# Designing a minibinder against RNA polymerase subunit delta

The target was DNA-directed RNA polymerase subunit delta from Virgibacillus, possibly one domain of it: MSLADYSKEQLQDMSMIEIANLILIDEKKAMDFRDIFEKVAEIKGYSENQKIEYMAQFYTDLNVNGHFMTLGSNMWGLKRWYPVEQIDEDITVTPKKKRRKRRKRLLKISMKLKKI

The starting design was a 63-residue minibinder: MSEAEIVEKLFEKFKEYAKNLPPKTAKKIRSRFVKLILEYLEDPDEETQRLIRKFYRYIRELQ

Backbone model:
């Protein structure tokens, strides 16, 4: 099952989540949400206004769909790729140094914003 | 569209889609969505920061 198995018209008729499943199958590893959504938007032919219109729906659907999971730092993969044992031991979605620096910065801003 | 206008629209659309979710699910997704937006915004301007703080306050009040 691959994006190449479908015509442009078939892909445009698919839900954003169905397209995301195919994107991840082809990539064979976790992807940043932004990269997944940009590919979905490209396939759908979304304008910038449409991206803003549909991003929240896609993010919500990704979270509630039982076939996807986040690995932290906005990285997403197919849930079946990560048995419970692998999730506990081996998941590193970004390089530790880059991930820690980026995570600290986001946490600091989030904590500041939550105080108010 | 300015940065602040984009962020405000994203939060309003998210509120719209979250209305029909179970409360525990909605709570988890709200936190994740704010973190997602913060990753898009490497250096948000003052107005955008105010909108993010407003949205965090909204989240706390729903709890």
């Amino acid at each position: 099952m691959s994006l190449a198995d479908y015509s442009k018209e078939q892909l445009q008729d698919m839900s954003m989540i169905e397209i995301a499943n195919l994107i991840l199958i082809d990539e064979k590893k976790a992807m940043d949400f932004r990269d997944i959504f940009e590919k979905v938007a490209e396939i759908k032919g979304y304008s910038e206004n449409q991206k803003i219109e549909y991003m929240a729906q896609f993010y919500t659907d990704l979270n509630v769909n039982g076939h996807f999971m986040t690995l932290g730092s906005n990285m997403w993969g197919l849930k079946r790729w990560y048995p419970v044992e692998q999730i506990d031991e081996d998941i590193t979605v970004t390089p530790k140094k880059k991930r820690r620096k980026r995570r600290k910065r986001l946490l600091k801003i989030s904590m500041k914003l939550k105080k108010i | 569209m300015s940065e602040a206008e984009i962020v405000e629209k994203l939060f309003e659309k998210f509120k719209e889609y979250a209305k029909n979710l179970p409360p525990k699910t909605a709570k988890k997704i709200r936190s994740r969505f704010v973190k997602l937006i913060l990753e898009y915004l490497e250096d948000p301007d003052e107005e955008t920061q105010r909108l993010i703080r407003k949205f965090y306050r909204y989240i706390r009040e729903l709890q």

The site centered on a target helix bearing I52, E53, M55, A56, Q57, Y59, T60 and N63, with target F33, R34 and N74 alongside. The binder began with helix 1 against target residues 52 to 57, and helix 2 across target Y59 and its surroundings.

All structures and binding effects described here were predicted by computation, not measured in a laboratory. Each candidate was made from the working design, the best so far, and compared with it. Mutations always refer to the binder.

## D43->F and R60->M

The calculation disfavored this pair. Both mutations exchanged a charge for a hydrophobic side chain, in a loop and in helix 3 respectively. Neither position touched the target consistently before or after, so the contacts left the result unexplained.

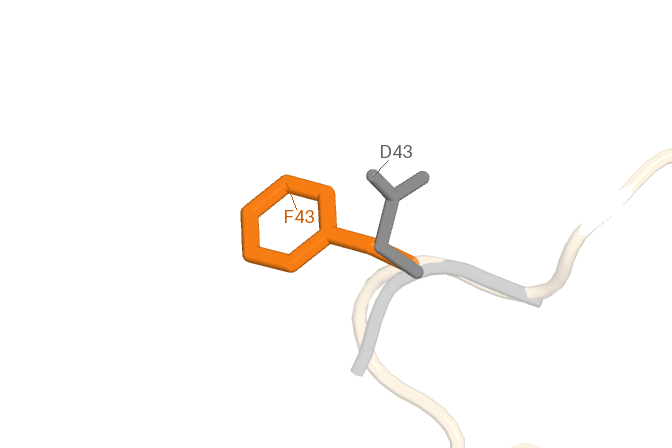
Binder D43->F, with no target residue near enough to draw; in the close-ups, old side chains are gray, new ones orange and target residues blue. Here and below, any dashes link polar atoms that lie close in one sampled model; some don't hold up in repeat predictions, and the text doesn't count them.

## I29->Y and F33->Y

This candidate came out far behind in the prediction. In helix 2, I29 had rested against target Y59 and N63, and binder F33 against target A56 and Y59. With both tyrosines, no reliable binding arrangement emerged. Extra bulk and hydroxyl groups may have suited this patch poorly, although the two effects could not be separated.

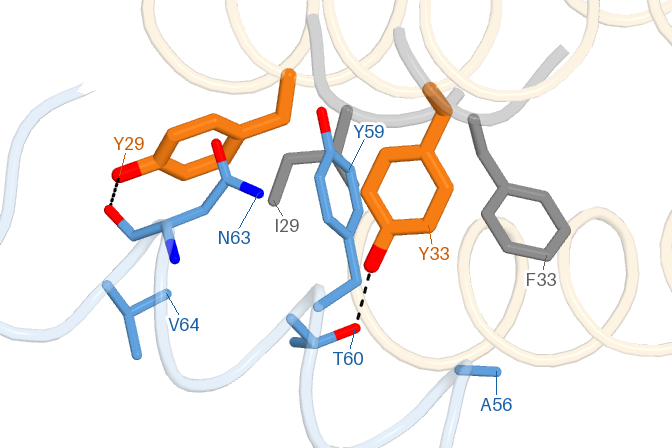
Binder I29->Y and F33->Y with target A56, Y59, T60, N63 and V64.

## E42->D

Shortening this loop residue was disfavored by the calculation. Neither acid made a lasting target contact. Elsewhere, binder K9 lost its salt bridge to target E53, but how that related to the mutation was unclear.

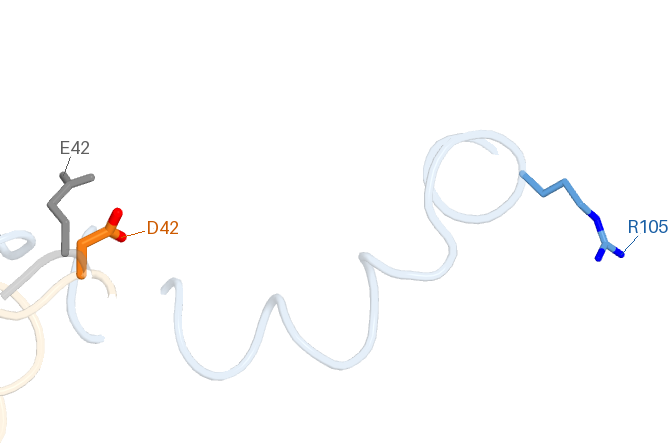
Binder E42->D with target R105.

## P22->S and R30->N

Together, these mutations came out ahead in the prediction. Loop position 22 and helix 2 position 30 had no persistent target contact in either form. However, binder M1 gained packing with target I52, and binder F14 with target A56 and Y59, while binder L21 left target T60 and binder F33 left target A56. The benefit was presumably indirect and could not be assigned to one mutation. Both entered the working design.

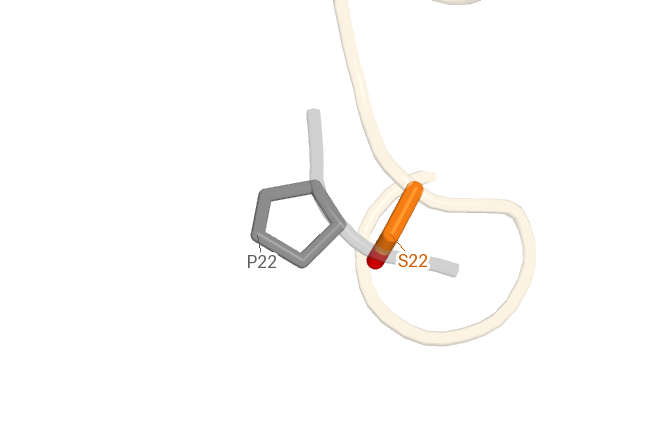
Binder P22->S, with no target residue in drawing range.

## Y17->S

The calculation disfavored serine here. From helix 1, Y17 had lain against target A56 and Q57 and hydrogen-bonded to the latter. Serine held neither contact, and the binder adopted a different pose. It was probably too short to cover this surface.

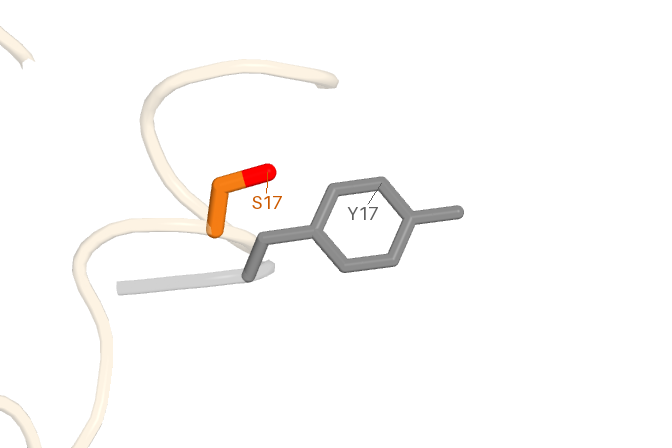
Binder Y17->S, with the old binder laid onto the new pose and no target residue close enough to draw.

## F14->I

Isoleucine was strongly favored by the calculation. In helix 1, F14 had touched target A56 and Y59, whereas I14 touched only A56. The binder shifted, bringing its Y17 onto target T60 and its L21 onto target V64, while some contacts, including binder I29 with target T60, disappeared. Removing the rigid ring may have let the helix settle better over the small alanine. This became the working design.

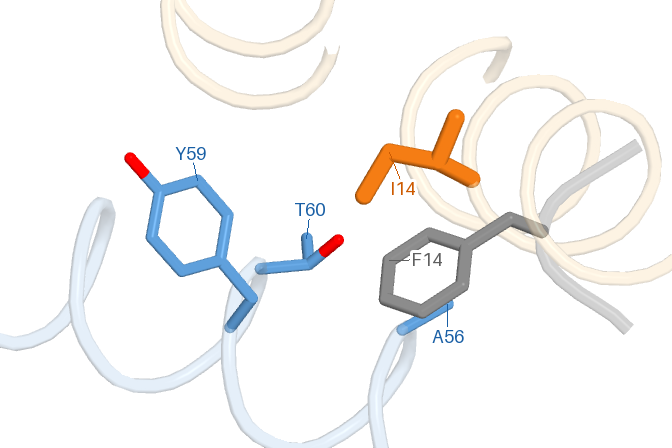
Binder F14->I with target A56, Y59 and T60.

## E3->D, K9->R, Y17->D and F33->Y

This combination came out behind in the prediction. Position 3 only grazed the target's tail in either form. R9 stayed on target I52 but traded the salt bridge with target E53 for a hydrogen bond to target N49, and binder K13 lost its bridge too. D17 packed against target Q57 and bonded to its backbone, but no longer covered target A56 or T60.

Y33 kept its predecessor's contacts and added target M55, so tyrosine there did not always prevent docking. The lost bridges and reduced coverage were plausible costs, though neither was isolated.

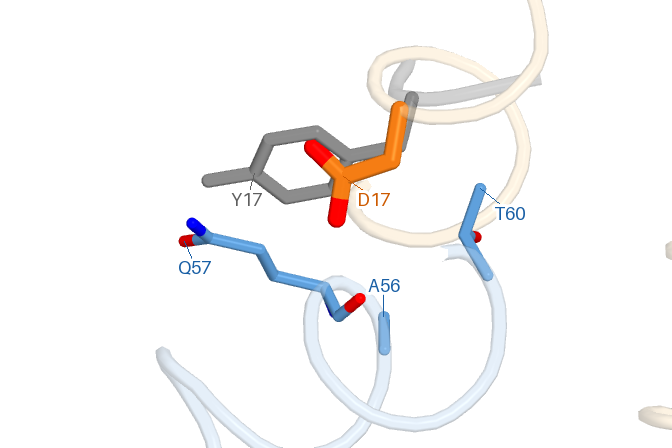
Binder Y17->D with target A56, Q57 and T60.

## Y17->H

Histidine left the prediction essentially level. It covered target A56, Q57 and T60 as tyrosine had, but lacked the hydrogen bond to Q57. Covering that surface apparently mattered more than the bond. The working design retained Y17.

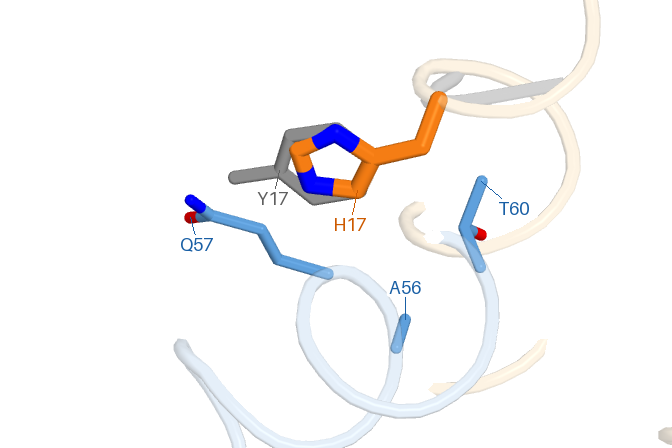
Binder Y17->H with target A56, Q57 and T60.

## I29->A

The calculation strongly disfavored this truncation. Alanine still touched target N63, as isoleucine had, but the pose shifted and binder R32 gained a backbone hydrogen bond with target Y59. The contacts alone did not explain so large a penalty. Isoleucine's bulk may have helped to position helix 2.

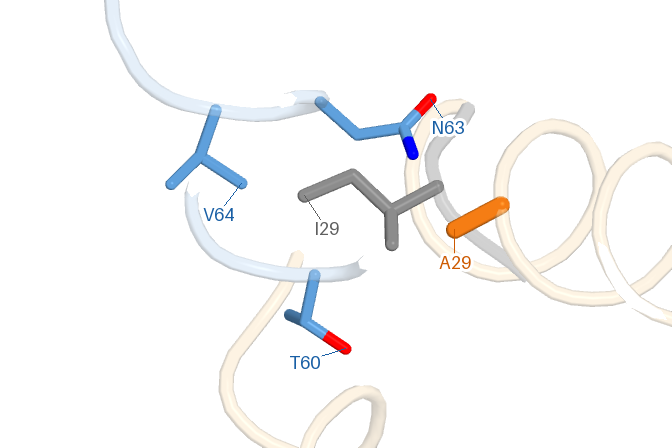
Binder I29->A with target T60, N63 and V64.

## K13->G, Y17->E, E39->D and Y56->R

These mutations came out about even in the prediction and were not adopted. G13 gave up the salt bridge to target E53 and merely brushed target A56. E17 preserved packing on target A56, Q57 and T60, without tyrosine's hydrogen bond. In helix 2, D39 kept the hydrogen bond to target N74 but lost the salt bridge to target R34. Binder position 56 remained out of steady contact.

The pose shifted, and binder K9 also lost its bridge to target E53. These salt bridges seemed dispensable, unless other changes offset their loss.

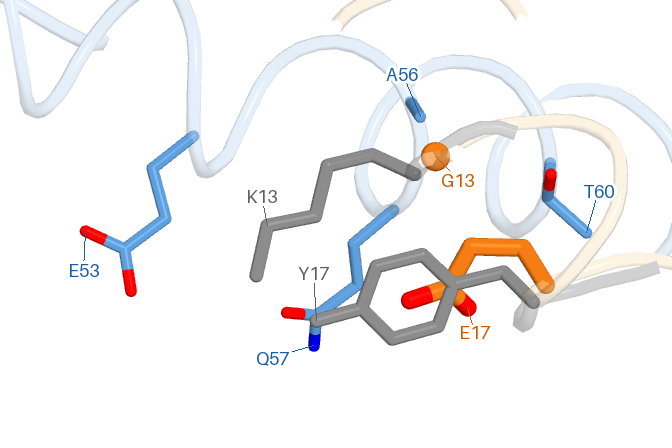
Binder Y17->E and K13->G with target E53, A56, Q57 and T60.

## F33->L

Leucine fell far behind in the prediction. Binder F33 had packed against target A56 and Y59, and without it no dependable pose was found. Hydrophobicity alone seemed insufficient: the size and flat face of an aromatic ring probably mattered beside the target's tyrosine.

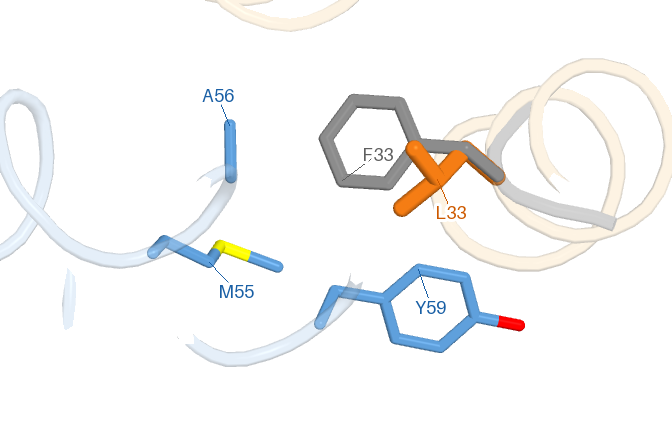
Binder F33->L, laid onto the earlier design's pose, with target M55, A56 and Y59.

## Y17->E, E39->D, Y40->S and K54->E

The calculation favored this set. E17 again covered target A56, Q57 and T60, as its longer chain allowed. D39 kept the hydrogen bond to target N74 and replaced the salt bridge to target R34 with a backbone hydrogen bond. At the end of helix 2, Y40 had packed against target R34, M55 and K114; S40 instead hydrogen-bonded to R34 and touched target M111. Position 54, in helix 3, had no stable contact either way, and binder L21 left target V64.

Y17->E and E39->D had already appeared in a neutral combination, making serine's new bond a tempting explanation, but the other mutations differed too. All four were carried into the working design.

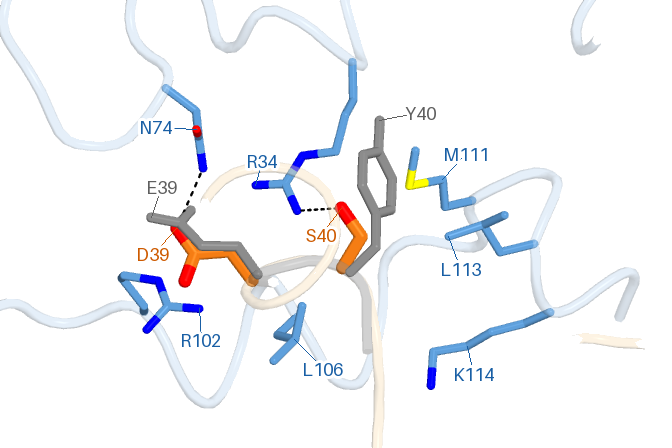
Binder Y40->S and E39->D with target R34, N74, M111 and neighboring residues.

## E17->L and R32->L

This pair was heavily disfavored by the calculation. L17 touched the same target residues as glutamate. In helix 2, R32 had packed along target Y59 and hydrogen-bonded to target N63; leucine retained only the packing, and the pose shifted. Losing that polar tip was a likely cost, although L17 could have contributed.

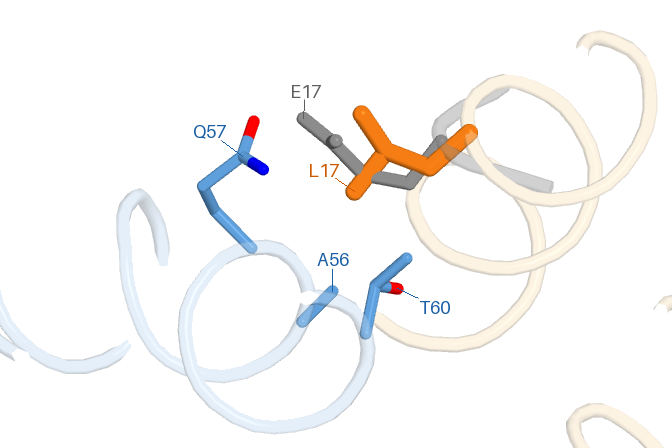
Binder E17->L with target A56, Q57 and T60.

## R32->Y

Tyrosine came out far behind in the prediction, with no trustworthy pose. Arginine had offered both a flexible stem for target Y59 and a hydrogen-bond donor for target N63. A rigid ring probably could not fill both roles in this space.

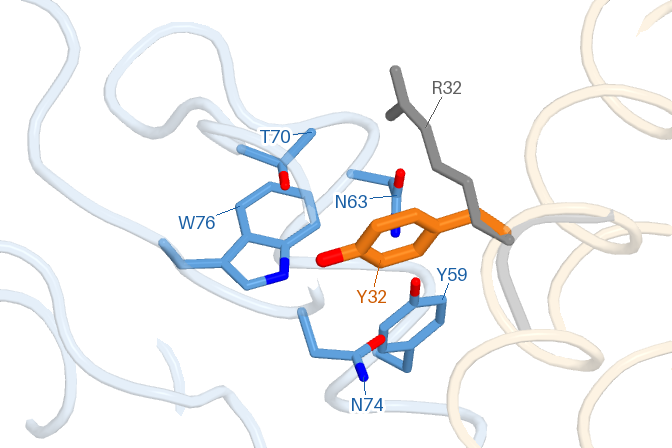
Binder R32->Y, laid onto the earlier design's pose, with target Y59, N63, T70, N74 and W76.

## K13->G

The calculation neither favored nor disfavored glycine. It removed helix 1 packing and a salt bridge with target E53, leaving a glancing contact with target A56. Meanwhile, binder M1 reached target I52 and binder I14 reached target Y59. Either the bridge contributed little or this packing compensated. The working design kept K13.

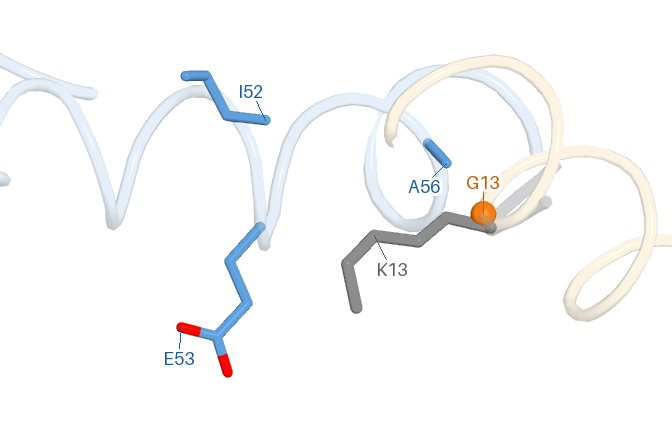
Binder K13->G with target I52, E53 and A56.

## I14->R and L41->Y

The prediction was little changed, and the pair was set aside. R14 maintained packing on target A56 and added hydrogen bonds to its backbone and to target T60. Loop position 41 stayed without regular contact. Position 14 thus appeared to tolerate a long, flexible side chain, but the extra bonds brought no net gain.

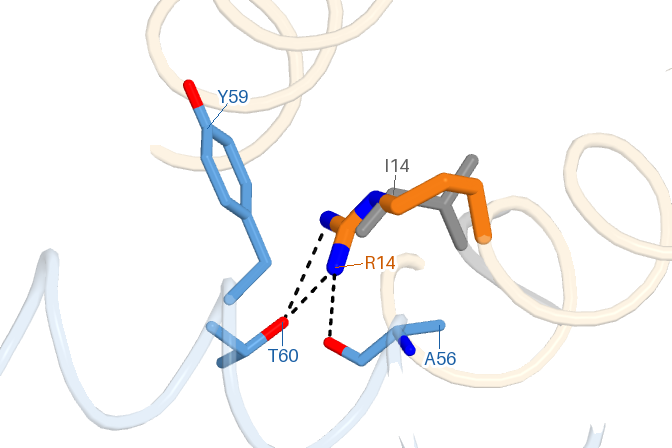
Binder I14->R with target A56, Y59 and T60.

## I6->L, L10->F, I14->L and L36->I

Although all four stayed hydrophobic, this candidate landed far behind in the prediction. L6, F10 and L14 preserved the helix 1 contacts with target I52, M55 and A56, and the first two added target L113. I36 remained on target F33, Y59 and N74 but lost target R34.

Binder D39 also lost its hydrogen bond to target N74, while binder E17 left target A56 and approached the like charge of target D61. Altered side-chain shapes may have disturbed the fit, with no single cause identifiable.

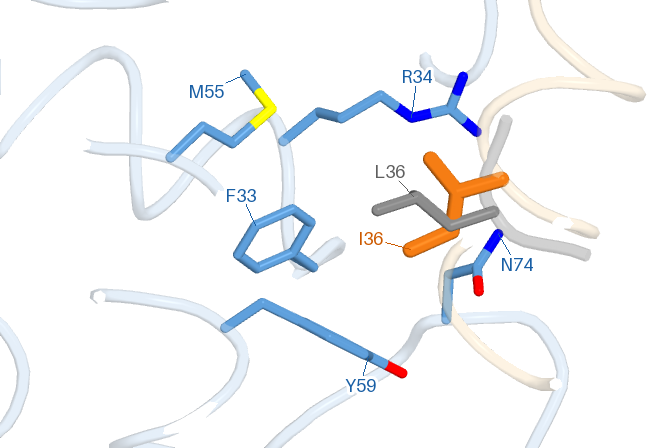
Binder L36->I with target F33, R34, M55, Y59 and N74.

## I6->N, I14->V, R32->K and I37->V

These mutations were disfavored by the calculation despite preserving their contacts. N6 still met target I52, V14 met target A56, and K32 both packed on target Y59 and bonded to target N63. Position 37, in helix 2, had no steady partner. A polar amide beside isoleucine, or binder E17 again nearing target D61, might have been costly, but the cause remained uncertain.

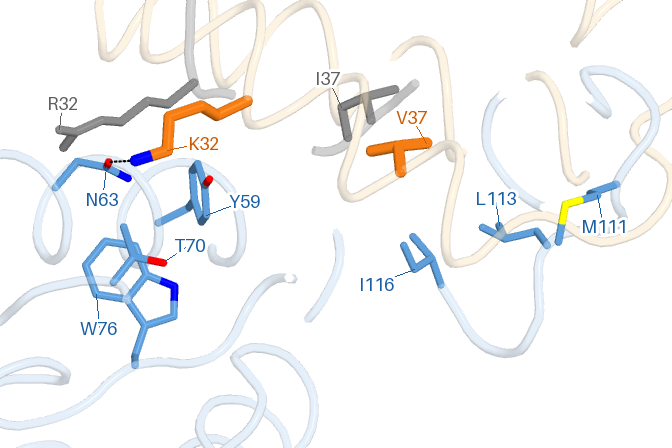
Binder R32->K and I37->V with target Y59, N63, T70, W76, M111, L113 and I116.

## E3->M, L10->W, F33->V and D39->N

This candidate trailed far behind in the prediction and could not be placed confidently. E3 had lacked a steady contact, but L10 had packed on target I52 and M55, binder F33 on target Y59, and D39 had bonded to target R34 and N74. Losing the ring at 33 fitted the earlier leucine result, although bulky tryptophan or the neutralized aspartate might also have interfered.

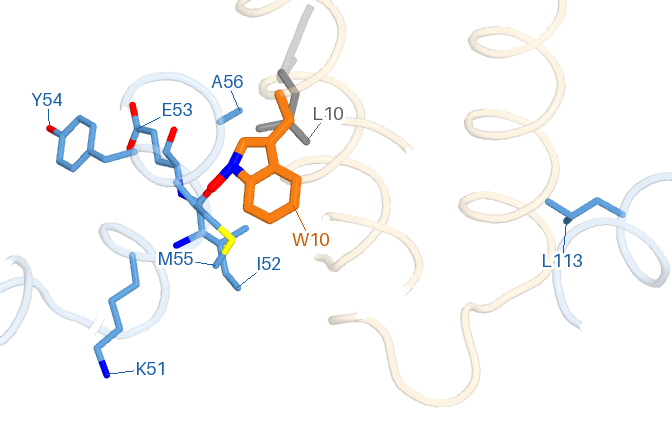
Binder L10->W with target residues K51 through A56 and L113.

## The final design

The best design overall carried F14->I, Y17->E, P22->S, R30->N, E39->D, Y40->S and K54->E: MSEAEIVEKLFEKIKEEAKNLSPKTAKKINSRFVKLILDSLEDPDEETQRLIREFYRYIRELQ

It came out far ahead of the start in the prediction, with a confidently modelled interface.

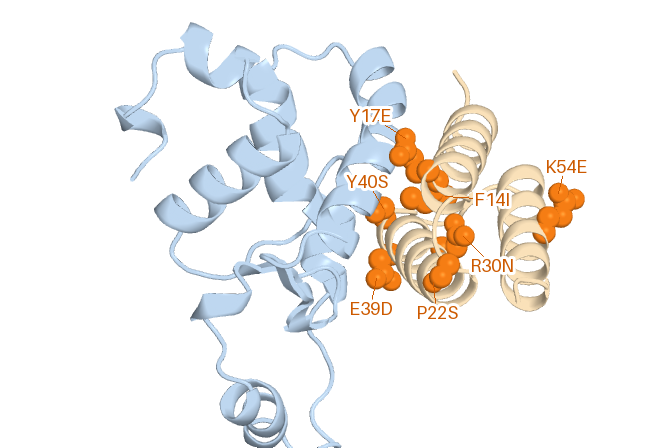
The final complex, with the target pale blue, the binder pale orange and side chains that differ from the start as orange spheres.

## What this target wants from a binder

The predictions favored a closely fitted helix 2 around target Y59 and N63: isoleucine's bulk at binder position 29, phenylalanine at 33, and arginine's combination of packing and hydrogen bonding at 32. Binder L36 bridged target F33, R34, Y59 and N74. Beyond it, the small polar D39 and S40 bonded to the target's R34 and N74 patch, though they were favored only within a group.

On helix 1, the best design kept I6 and L10 against target I52 and M55, and isoleucine was strongly preferred to phenylalanine at 14, over target A56. Position 17 appeared to need enough reach to cover target A56, Q57 and T60, which tyrosine, histidine and glutamate supplied. The salt bridges from binder K9 and K13 to target E53 seemed less important.

The calculations argued against alanine at binder position 29, tyrosine at 32, aliphatic replacements at 33 and serine at 17. They also suggested keeping binder E17 away from target D61, and treating even conservative changes cautiously, since preserving or adding contacts did not ensure better predicted binding.